An arginine stands one helical turn from an aspartate on the DUF465 domain-containing protein of Alphaproteobacteria, beside a stretch of alanines, leucines and valine. This largely helical surface is the target site, and the binder is a nanobody. Every structure and outcome here is a computer prediction, and none has been measured in an experiment.

Target sequence: MNKQTTRQMETDDVLRVELEEFKREHRDLDVAISALEATAGDQLTIRRLKKQKLYIKDKIAQLEDRLTPDIIA

Starting nanobody: EVQLVESGGGLVKPGGSLRLSCAASGFLIRDLVMFWFRQAPGKEREFVSAIARRRLIIYADSVKGRFTISRDNAKNSLYLQMNSLRAEDTAVYYCVTWYGRDGELVSYWGQGTLVTVSS

The two are predicted to dock like this:
Amino acid sequence: MNKQTTRQMETDDVLRVELEEFKREHRDLDVAISALEATAGDQLTIRRLKKQKLYIKDKIAQLEDRLTPDIIA
Amino acid sequence: EVQLVESGGGLVKPGGSLRLSCAASGFLIRDLVMFWFRQAPGKEREFVSAIARRRLIIYADSVKGRFTISRDNAKNSLYLQMNSLRAEDTAVYYCVTWYGRDGELVSYWGQGTLVTVSS
Repeated sequence: MNKQTTRQMETDDVLRVELEEFKREHRDLDVAISALEATAGDQLTIRRLKKQKLYIKDKIAQLEDRLTPDIIA
Repeated sequence: EVQLVESGGGLVKPGGSLRLSCAASGFLIRDLVMFWFRQAPGKEREFVSAIARRRLIIYADSVKGRFTISRDNAKNSLYLQMNSLRAEDTAVYYCVTWYGRDGELVSYWGQGTLVTVSS
């Protein structure tokens, strides 16, 4: 049994779960923004959701950087 | 078949409360963004509230602090608790979602439930 590998995979598994939840939140924001735009929704609300979407996108990028192995030339 | 059925509408006096329900069948709501929209007589459909799987909950400014959206994934149902009702809340309320098929999102609307707020 490789204790180091097991511990590392548990940490990465937590980060992958969080990454998938942020990716889902990003997709959910896309759906909400699209629905509001298609139904003449409140422009102030649409602007707030777009700002939140950018914030979530930044969080996704940060998590993907942490999960990406040292790259490779 | 995909179906959304709203219930719980009725006549209520200003300041009163109602709780709307939406039963979904043919799909699971837990992974979808679920919406409440409303349409007053002679007006365009208006966004009321939305809820997604995680922490995303959205309210129109006109209902913030008075309405609470929630869902019960085990019952595959969406709810809207409406408090401090005003005459301007009179409308047909619709349960709505956008659901993907073959990479395309299609909107699904229930038949609506009428809420009348009148003295």

Residues are numbered sequentially along each chain, not by an antibody scheme, and belong to the binder unless marked as the target's. Each mutant is built on and compared with the reference, the best design so far, which is initially the starting nanobody.

What follows from p.Trp98Phe, in CDR3, where the tryptophan rests against target Ala35? The calculation has no real preference, and the reference stays. Phenylalanine meets the same alanine, which suggests that a single ring is enough to cover its methyl group.

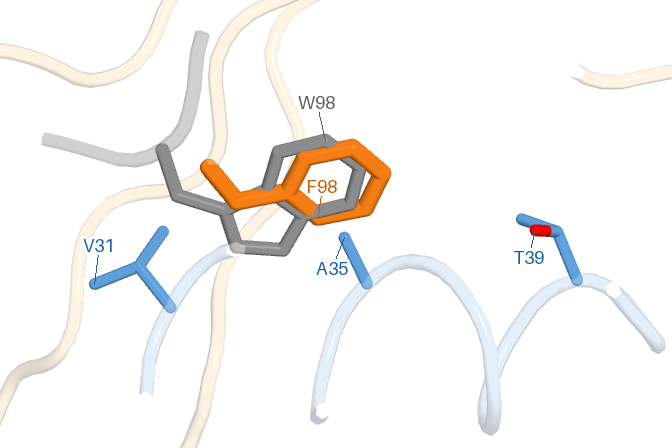
Mutation p.Trp98Phe, with the old side chain gray, the new one orange, and target Val31, Ala35 and Thr39 blue. Each close-up shows one of several predicted models, with close polar atoms joined by dashes; the description keeps to bonds found in a majority of the models.

How does p.Leu56Val/p.Trp98Val fare, given that Leu56 in CDR2 lies against target Asp28 and Leu29, and Trp98 against target Ala35? It is strongly disfavored by the calculation. No reliable binding arrangement emerges, so new contacts cannot be read. Short, branched valines may fail to reach the helix, though either mutation could be responsible.

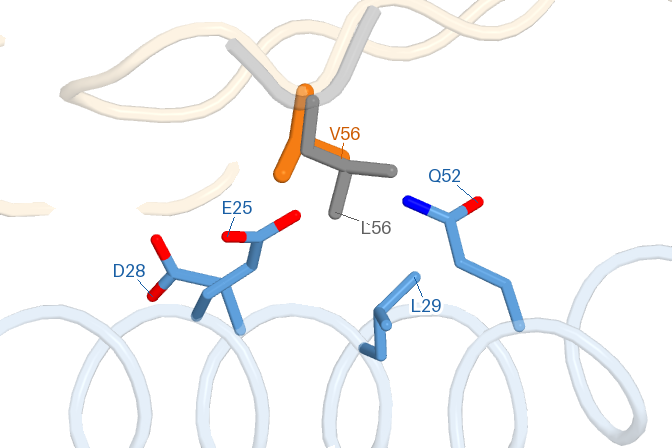
Mutation p.Leu56Val near target Glu25, Asp28, Leu29 and Gln52.

What about p.Phe35Ile/p.Arg53Trp/p.Leu56Phe? Phe35 covers target Val31, Ala32 and Ala35; Arg53 forms a salt bridge with target Glu21 while lying against the like-charged target Arg24; Leu56 meets target Asp28 and Leu29. The calculation heavily disfavors this mutant and cannot place it with confidence. Reshaping so many contacting side chains plausibly spoils the fit.

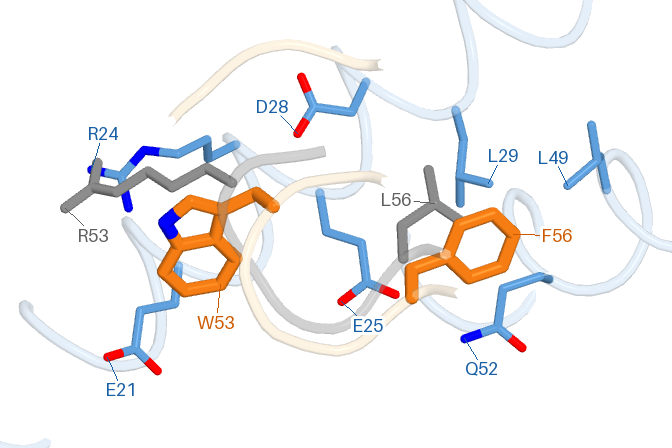
Mutations p.Leu56Phe and p.Arg53Trp among target residues including Glu21, Arg24, Asp28 and Leu29.

Where does p.Ile58Met/p.Trp98Ile rank, replacing the residues that touch target Leu49 and Ala35, respectively? It is disfavored, and its position on the target is uncertain. Both replacements are hydrophobic, so shape probably matters as well as oiliness at one or both sites.

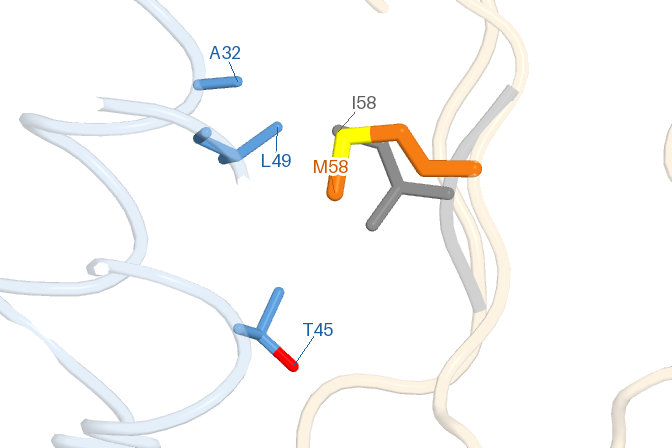
Mutation p.Ile58Met near target Ala32, Thr45 and Leu49.

What happens with p.Leu32Tyr/p.Arg53Gly/p.Arg54Ala? Leu32 has no lasting contact, Arg53 pairs with target Glu21 but sits against target Arg24, and Arg54 leans on target Glu21. This mutant is favored by the calculation and becomes the reference. Tyr32 grazes target Arg24, Gly53 brushes target Arg24 and Asp28, and Ala54 has no steady partner. The backbone of Arg30 also gains a hydrogen bond to target Arg24. Clearing bulk and positive charge from around that arginine may outweigh the lost salt bridge, although no single mutation can be credited.

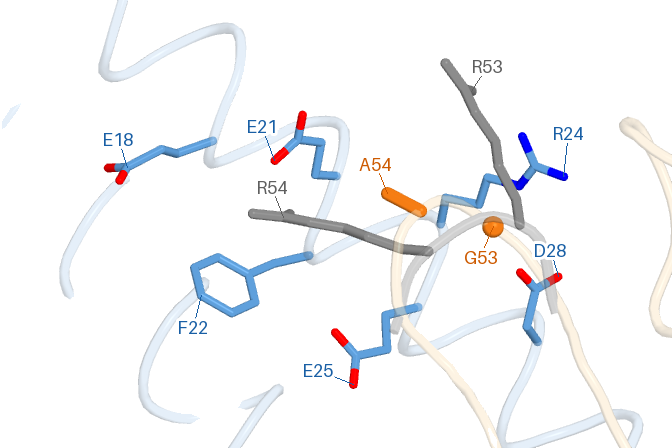
Mutations p.Arg53Gly and p.Arg54Ala facing target residues including Glu21, Arg24 and Asp28.

How is p.Val33Arg/p.Trp98Tyr received, when Val33 contacts target Asp28 and Val31, and Trp98 now spans target Ala35 and Thr39? The calculation disfavors it by a wide margin, leaving no dependable model of the complex. Arginine could in principle pair with the aspartate, but it may be too long for the space a valine fills; the tyrosine's share is unknown.

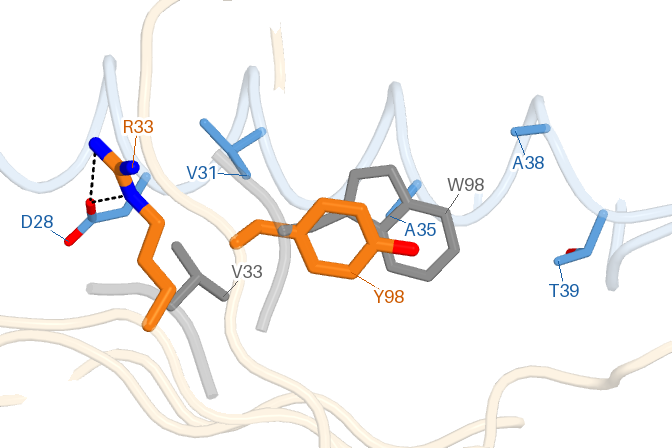
Mutations p.Val33Arg and p.Trp98Tyr along target Asp28, Val31, Ala35, Ala38 and Thr39.

What comes of p.Phe35Met/p.Arg55Gln/p.Leu105Met? In the reference, Phe35 covers target Ala32 and Ala35, Arg55 forms salt bridges with target Glu21 and Glu25, and Leu105 touches target Ser34. The mutant is strongly disfavored, with no trustworthy placement. Glutamine lacks the charge for those bridges, and flexible methionine lacks the flat face of a ring, so several losses may add up.

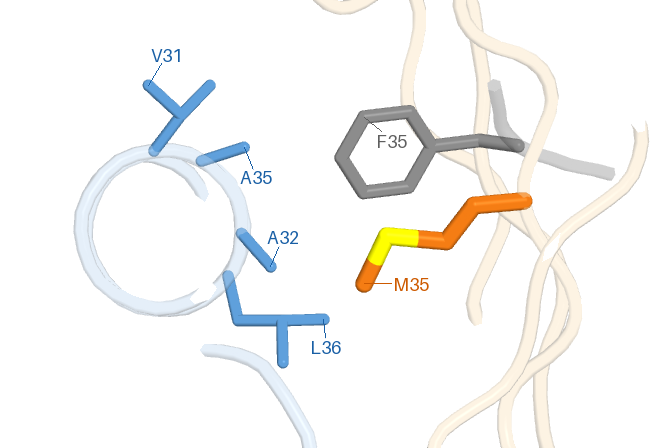
Mutation p.Phe35Met over target Val31, Ala32, Ala35 and Leu36.

And p.Phe35Trp/p.Leu56Ala/p.Trp98His, which alters the rings over target Ala32, Ala35 and Thr39 and the leucine beside target Asp28 and Leu29? It too is heavily disfavored by the calculation, and its contacts cannot be trusted. Tryptophan might crowd the helix, alanine might leave a gap, and histidine might be too polar, but these effects cannot be separated.

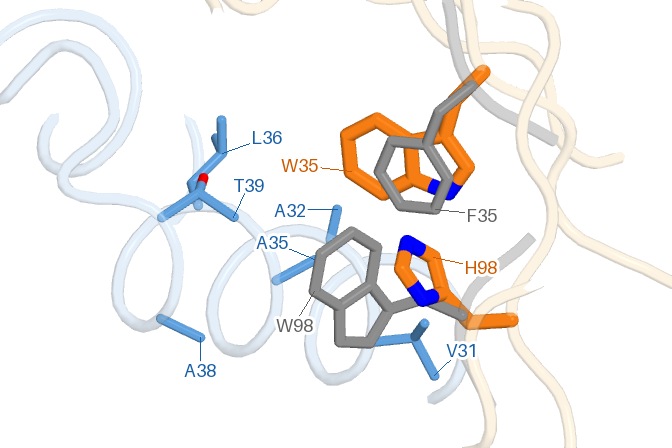
Mutations p.Phe35Trp and p.Trp98His beside target residues including Ala32, Ala35 and Thr39.

What is the effect of p.Gly53Trp/p.Trp98Met/p.Tyr99Phe? Gly53 skims target Arg24 and Asp28, Trp98 lies on target Ala35 and Thr39, and Tyr99 just reaches target Val31. The calculation disfavors the combination. Trp53 presses against target Glu21 and Arg24, Met98 keeps only target Ala35, and Phe99 has no stable contact. Thinner CDR3 packing or renewed bulk at position 53 could be the cost.

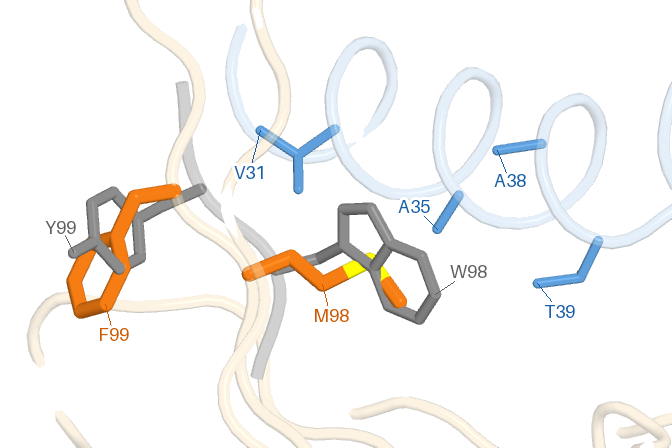
Mutations p.Trp98Met and p.Tyr99Phe near target Val31, Ala35, Ala38 and Thr39.

How does p.Arg30Lys/p.Gly53Glu compare, where the Arg30 backbone hydrogen-bonds to target Arg24 and Gly53 lightly meets target Arg24 and Asp28? This pair is disfavored. Glu53 lies against target Arg24 and forms a salt bridge with it, but Lys30 loses the backbone bond. The glutamate may draw the arginine away from its backbone partner, showing why an added charge pair need not be a net gain.

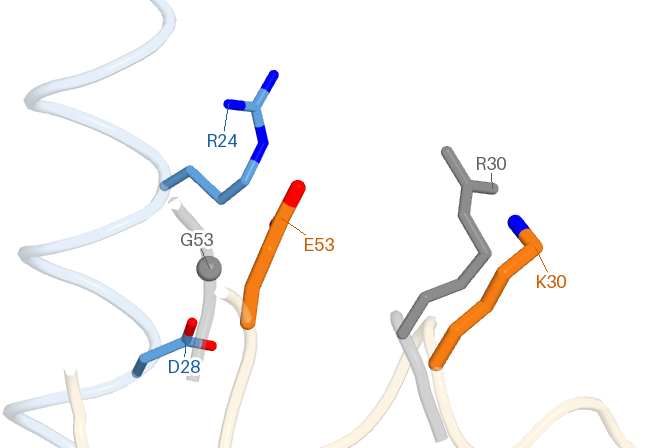
Mutations p.Gly53Glu and p.Arg30Lys beside target Arg24 and Asp28.

What of p.Phe35Ile/p.Gly53Glu, which replaces the ring on target Ala32 and Ala35 and the glycine close to target Arg24 and Asp28? The calculation strongly disfavors it. The nanobody sits differently, with Ile35 only grazing target Ala32 and Glu53 brushing target Gln43. Since Glu53 comes with a milder penalty in the preceding mutant, loss of the ring is the likelier cause.

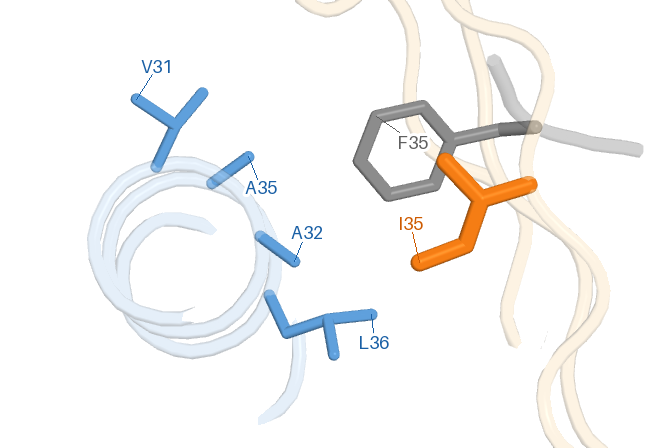
Mutation p.Phe35Ile over target Val31, Ala32, Ala35 and Leu36.

Where does p.Leu56Ile/p.Tyr59Pro stand? Leu56 contacts target Asp28 and Leu29, and the Tyr59 backbone hydrogen-bonds to target Arg48. The mutant is disfavored by a large margin. Ile56 meets target Glu25 and Leu29, Arg55 settles against target Glu25, and Pro59 hardly reaches target Arg48, which is no longer near Lys64. Proline restricts the backbone and may thereby undo the hydrogen bond, though the shifted packing at position 56 could also contribute.

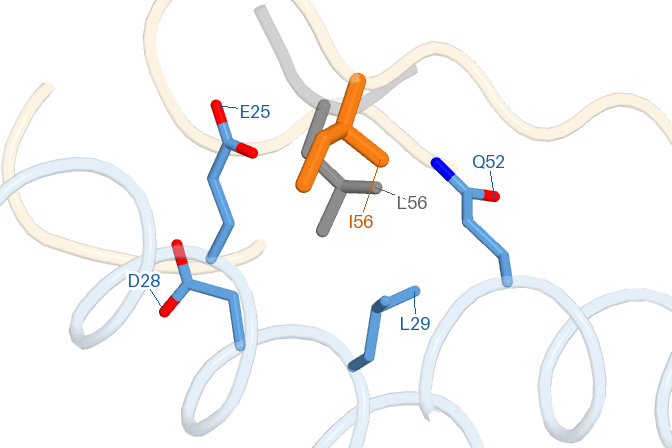
Mutation p.Leu56Ile near target Glu25, Asp28, Leu29 and Gln52.

What does p.Gly100Phe do at a CDR3 position with no steady hold on the target? It is favored by the calculation and is carried forward in the reference. Phe100 lies against target Val31, Phe35 regains contact with that valine, and Trp98 extends to target Ala38. The credit here belongs to one mutation, whose ring probably buries exposed hydrophobic surface and helps seat its neighbors.

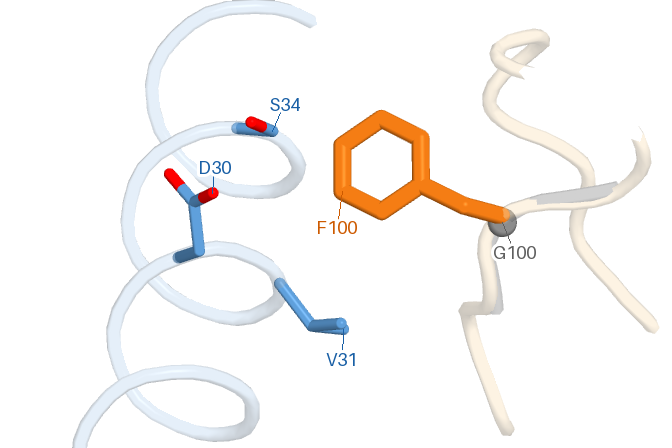
Mutation p.Gly100Phe beside target Asp30, Val31 and Ser34.

How does p.Ala52Gly/p.Trp98Phe turn out, with Ala52 resting on target Asp28 and Trp98 on target Ala35, Ala38 and Thr39? The calculation favors it, and both mutations join the reference. Gly52 only skims target Arg24 and Asp28, and Phe98 keeps just target Ala35, but the Gly53 backbone gains a hydrogen bond to target Asp28. Removing a methyl group may let the loop approach the aspartate. That fits the neutral result for p.Trp98Phe alone, although it comes from a different background.

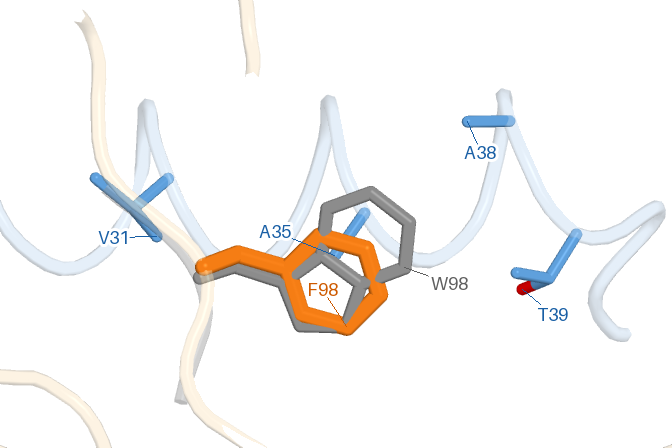
Mutation p.Trp98Phe near target Val31, Ala35, Ala38 and Thr39.

What results from p.Ile29Val/p.Gly52Ile, where Ile29 has no regular partner and Gly52 lightly touches target Arg24 and Asp28? This mutant is disfavored. Val29 likewise stays unengaged, while Ile52 reaches target Asp28, Leu29, Ala32 and Leu49. However, Phe35 loses target Val31 and Leu56 loses target Asp28, so the isoleucine may act as a wedge, making contacts at its neighbors' expense.

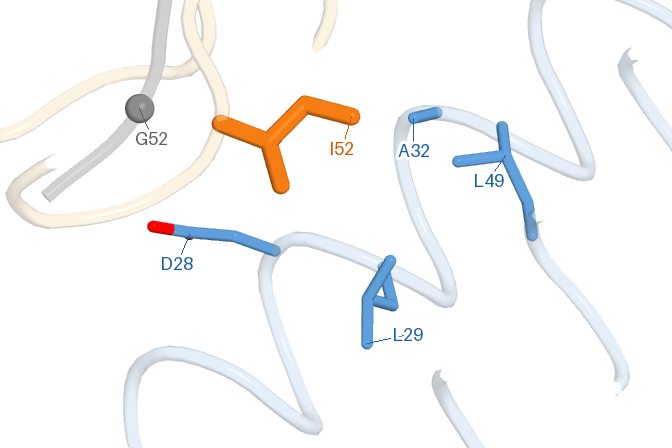
Mutation p.Gly52Ile among target Asp28, Leu29, Ala32 and Leu49.

How about p.Asp31Arg/p.Leu105His, given that Asp31 now grazes target Arg24 and Leu105 lies against target Ser34? It is strongly disfavored by the calculation. Both new residues keep those contacts, while Phe98 gains target Thr39 and Phe35 loses target Val31. Such small shifts do not explain so large a drop, though reversing a charge near the target's arginine may introduce repulsion.

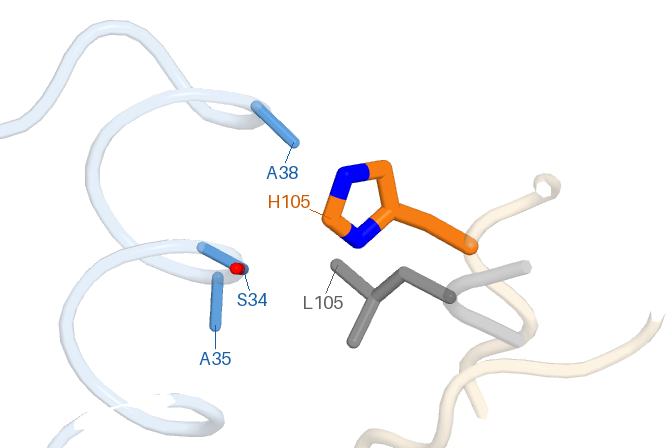
Mutation p.Leu105His beside target Ser34, Ala35 and Ala38.

What does the calculation make of p.Ile58Phe, where the isoleucine meets target Leu49? It rates the mutant about level with the reference, so Ile58 stays. The ring touches target Ala32 and Thr45 as well as target Leu49, which suggests room for a larger hydrophobic group but no clear reward for filling it.

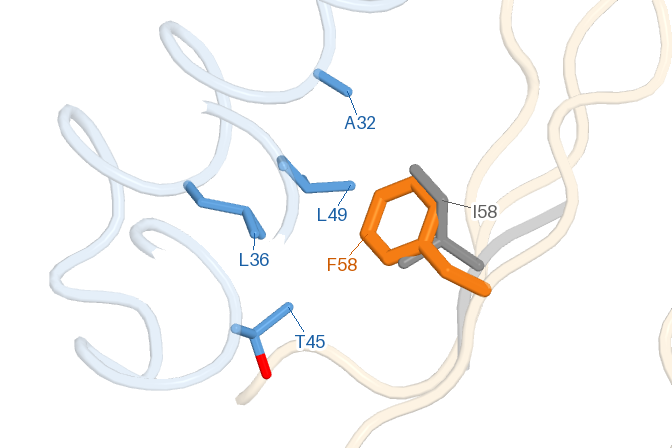
Mutation p.Ile58Phe among target Ala32, Leu36, Thr45 and Leu49.

The best design of the series carries p.Leu32Tyr/p.Ala52Gly/p.Arg53Gly/p.Arg54Ala/p.Trp98Phe/p.Gly100Phe. The calculation strongly favors it over the start and predicts its interface with confidence.

Its sequence: EVQLVESGGGLVKPGGSLRLSCAASGFLIRDYVMFWFRQAPGKEREFVSAIGGARLIIYADSVKGRFTISRDNAKNSLYLQMNSLRAEDTAVYYCVTFYFRDGELVSYWGQGTLVTVSS

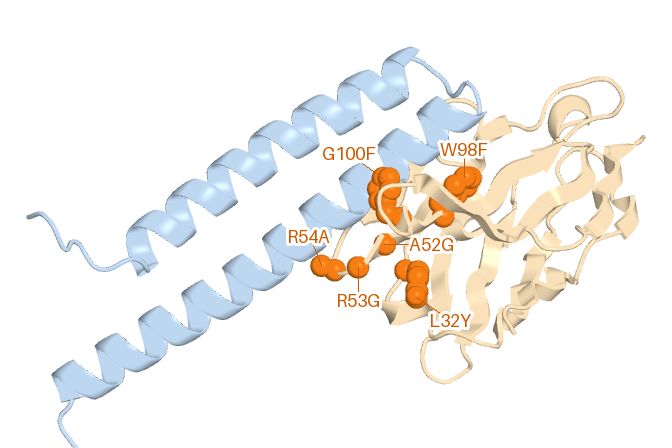
The whole complex, with the target pale blue, the binder pale orange, and side chains that differ from the start as orange spheres.

Against this target, the predictions favor aromatic rings laid over the small side chains of the helix. Phe35 covers target Val31, Ala32 and Ala35, and Phe100 covers target Asp30, Val31 and Ser34. Position 98 meets target Ala35 with phenylalanine or tryptophan. Aliphatic residues surround these rings: Val33 on target Asp28 and Val31, Leu56 on target Asp28 and Leu29, Leu105 on target Ser34, and Ile58, where phenylalanine does about as well, on target Leu49. The framework adds contacts that no mutant tests, with Phe37 on target Thr39, Phe47 on target Leu36, and Asp61 paired with target Arg48.

At the charged end of the site, the predictions favor backbone hydrogen bonds, from Arg30 to target Arg24 and from Gly53 to target Asp28, with glycines at positions 52 and 53 apparently leaving room for them. The warnings all come from combined mutations and are less certain individually. They point away from bulk at 52 or 53, arginine at 31 or 33, proline at 59, replacing Phe35 or Leu56, and aliphatic residues at 98. A new contact seems most useful to predicted binding when it leaves the existing ones in place.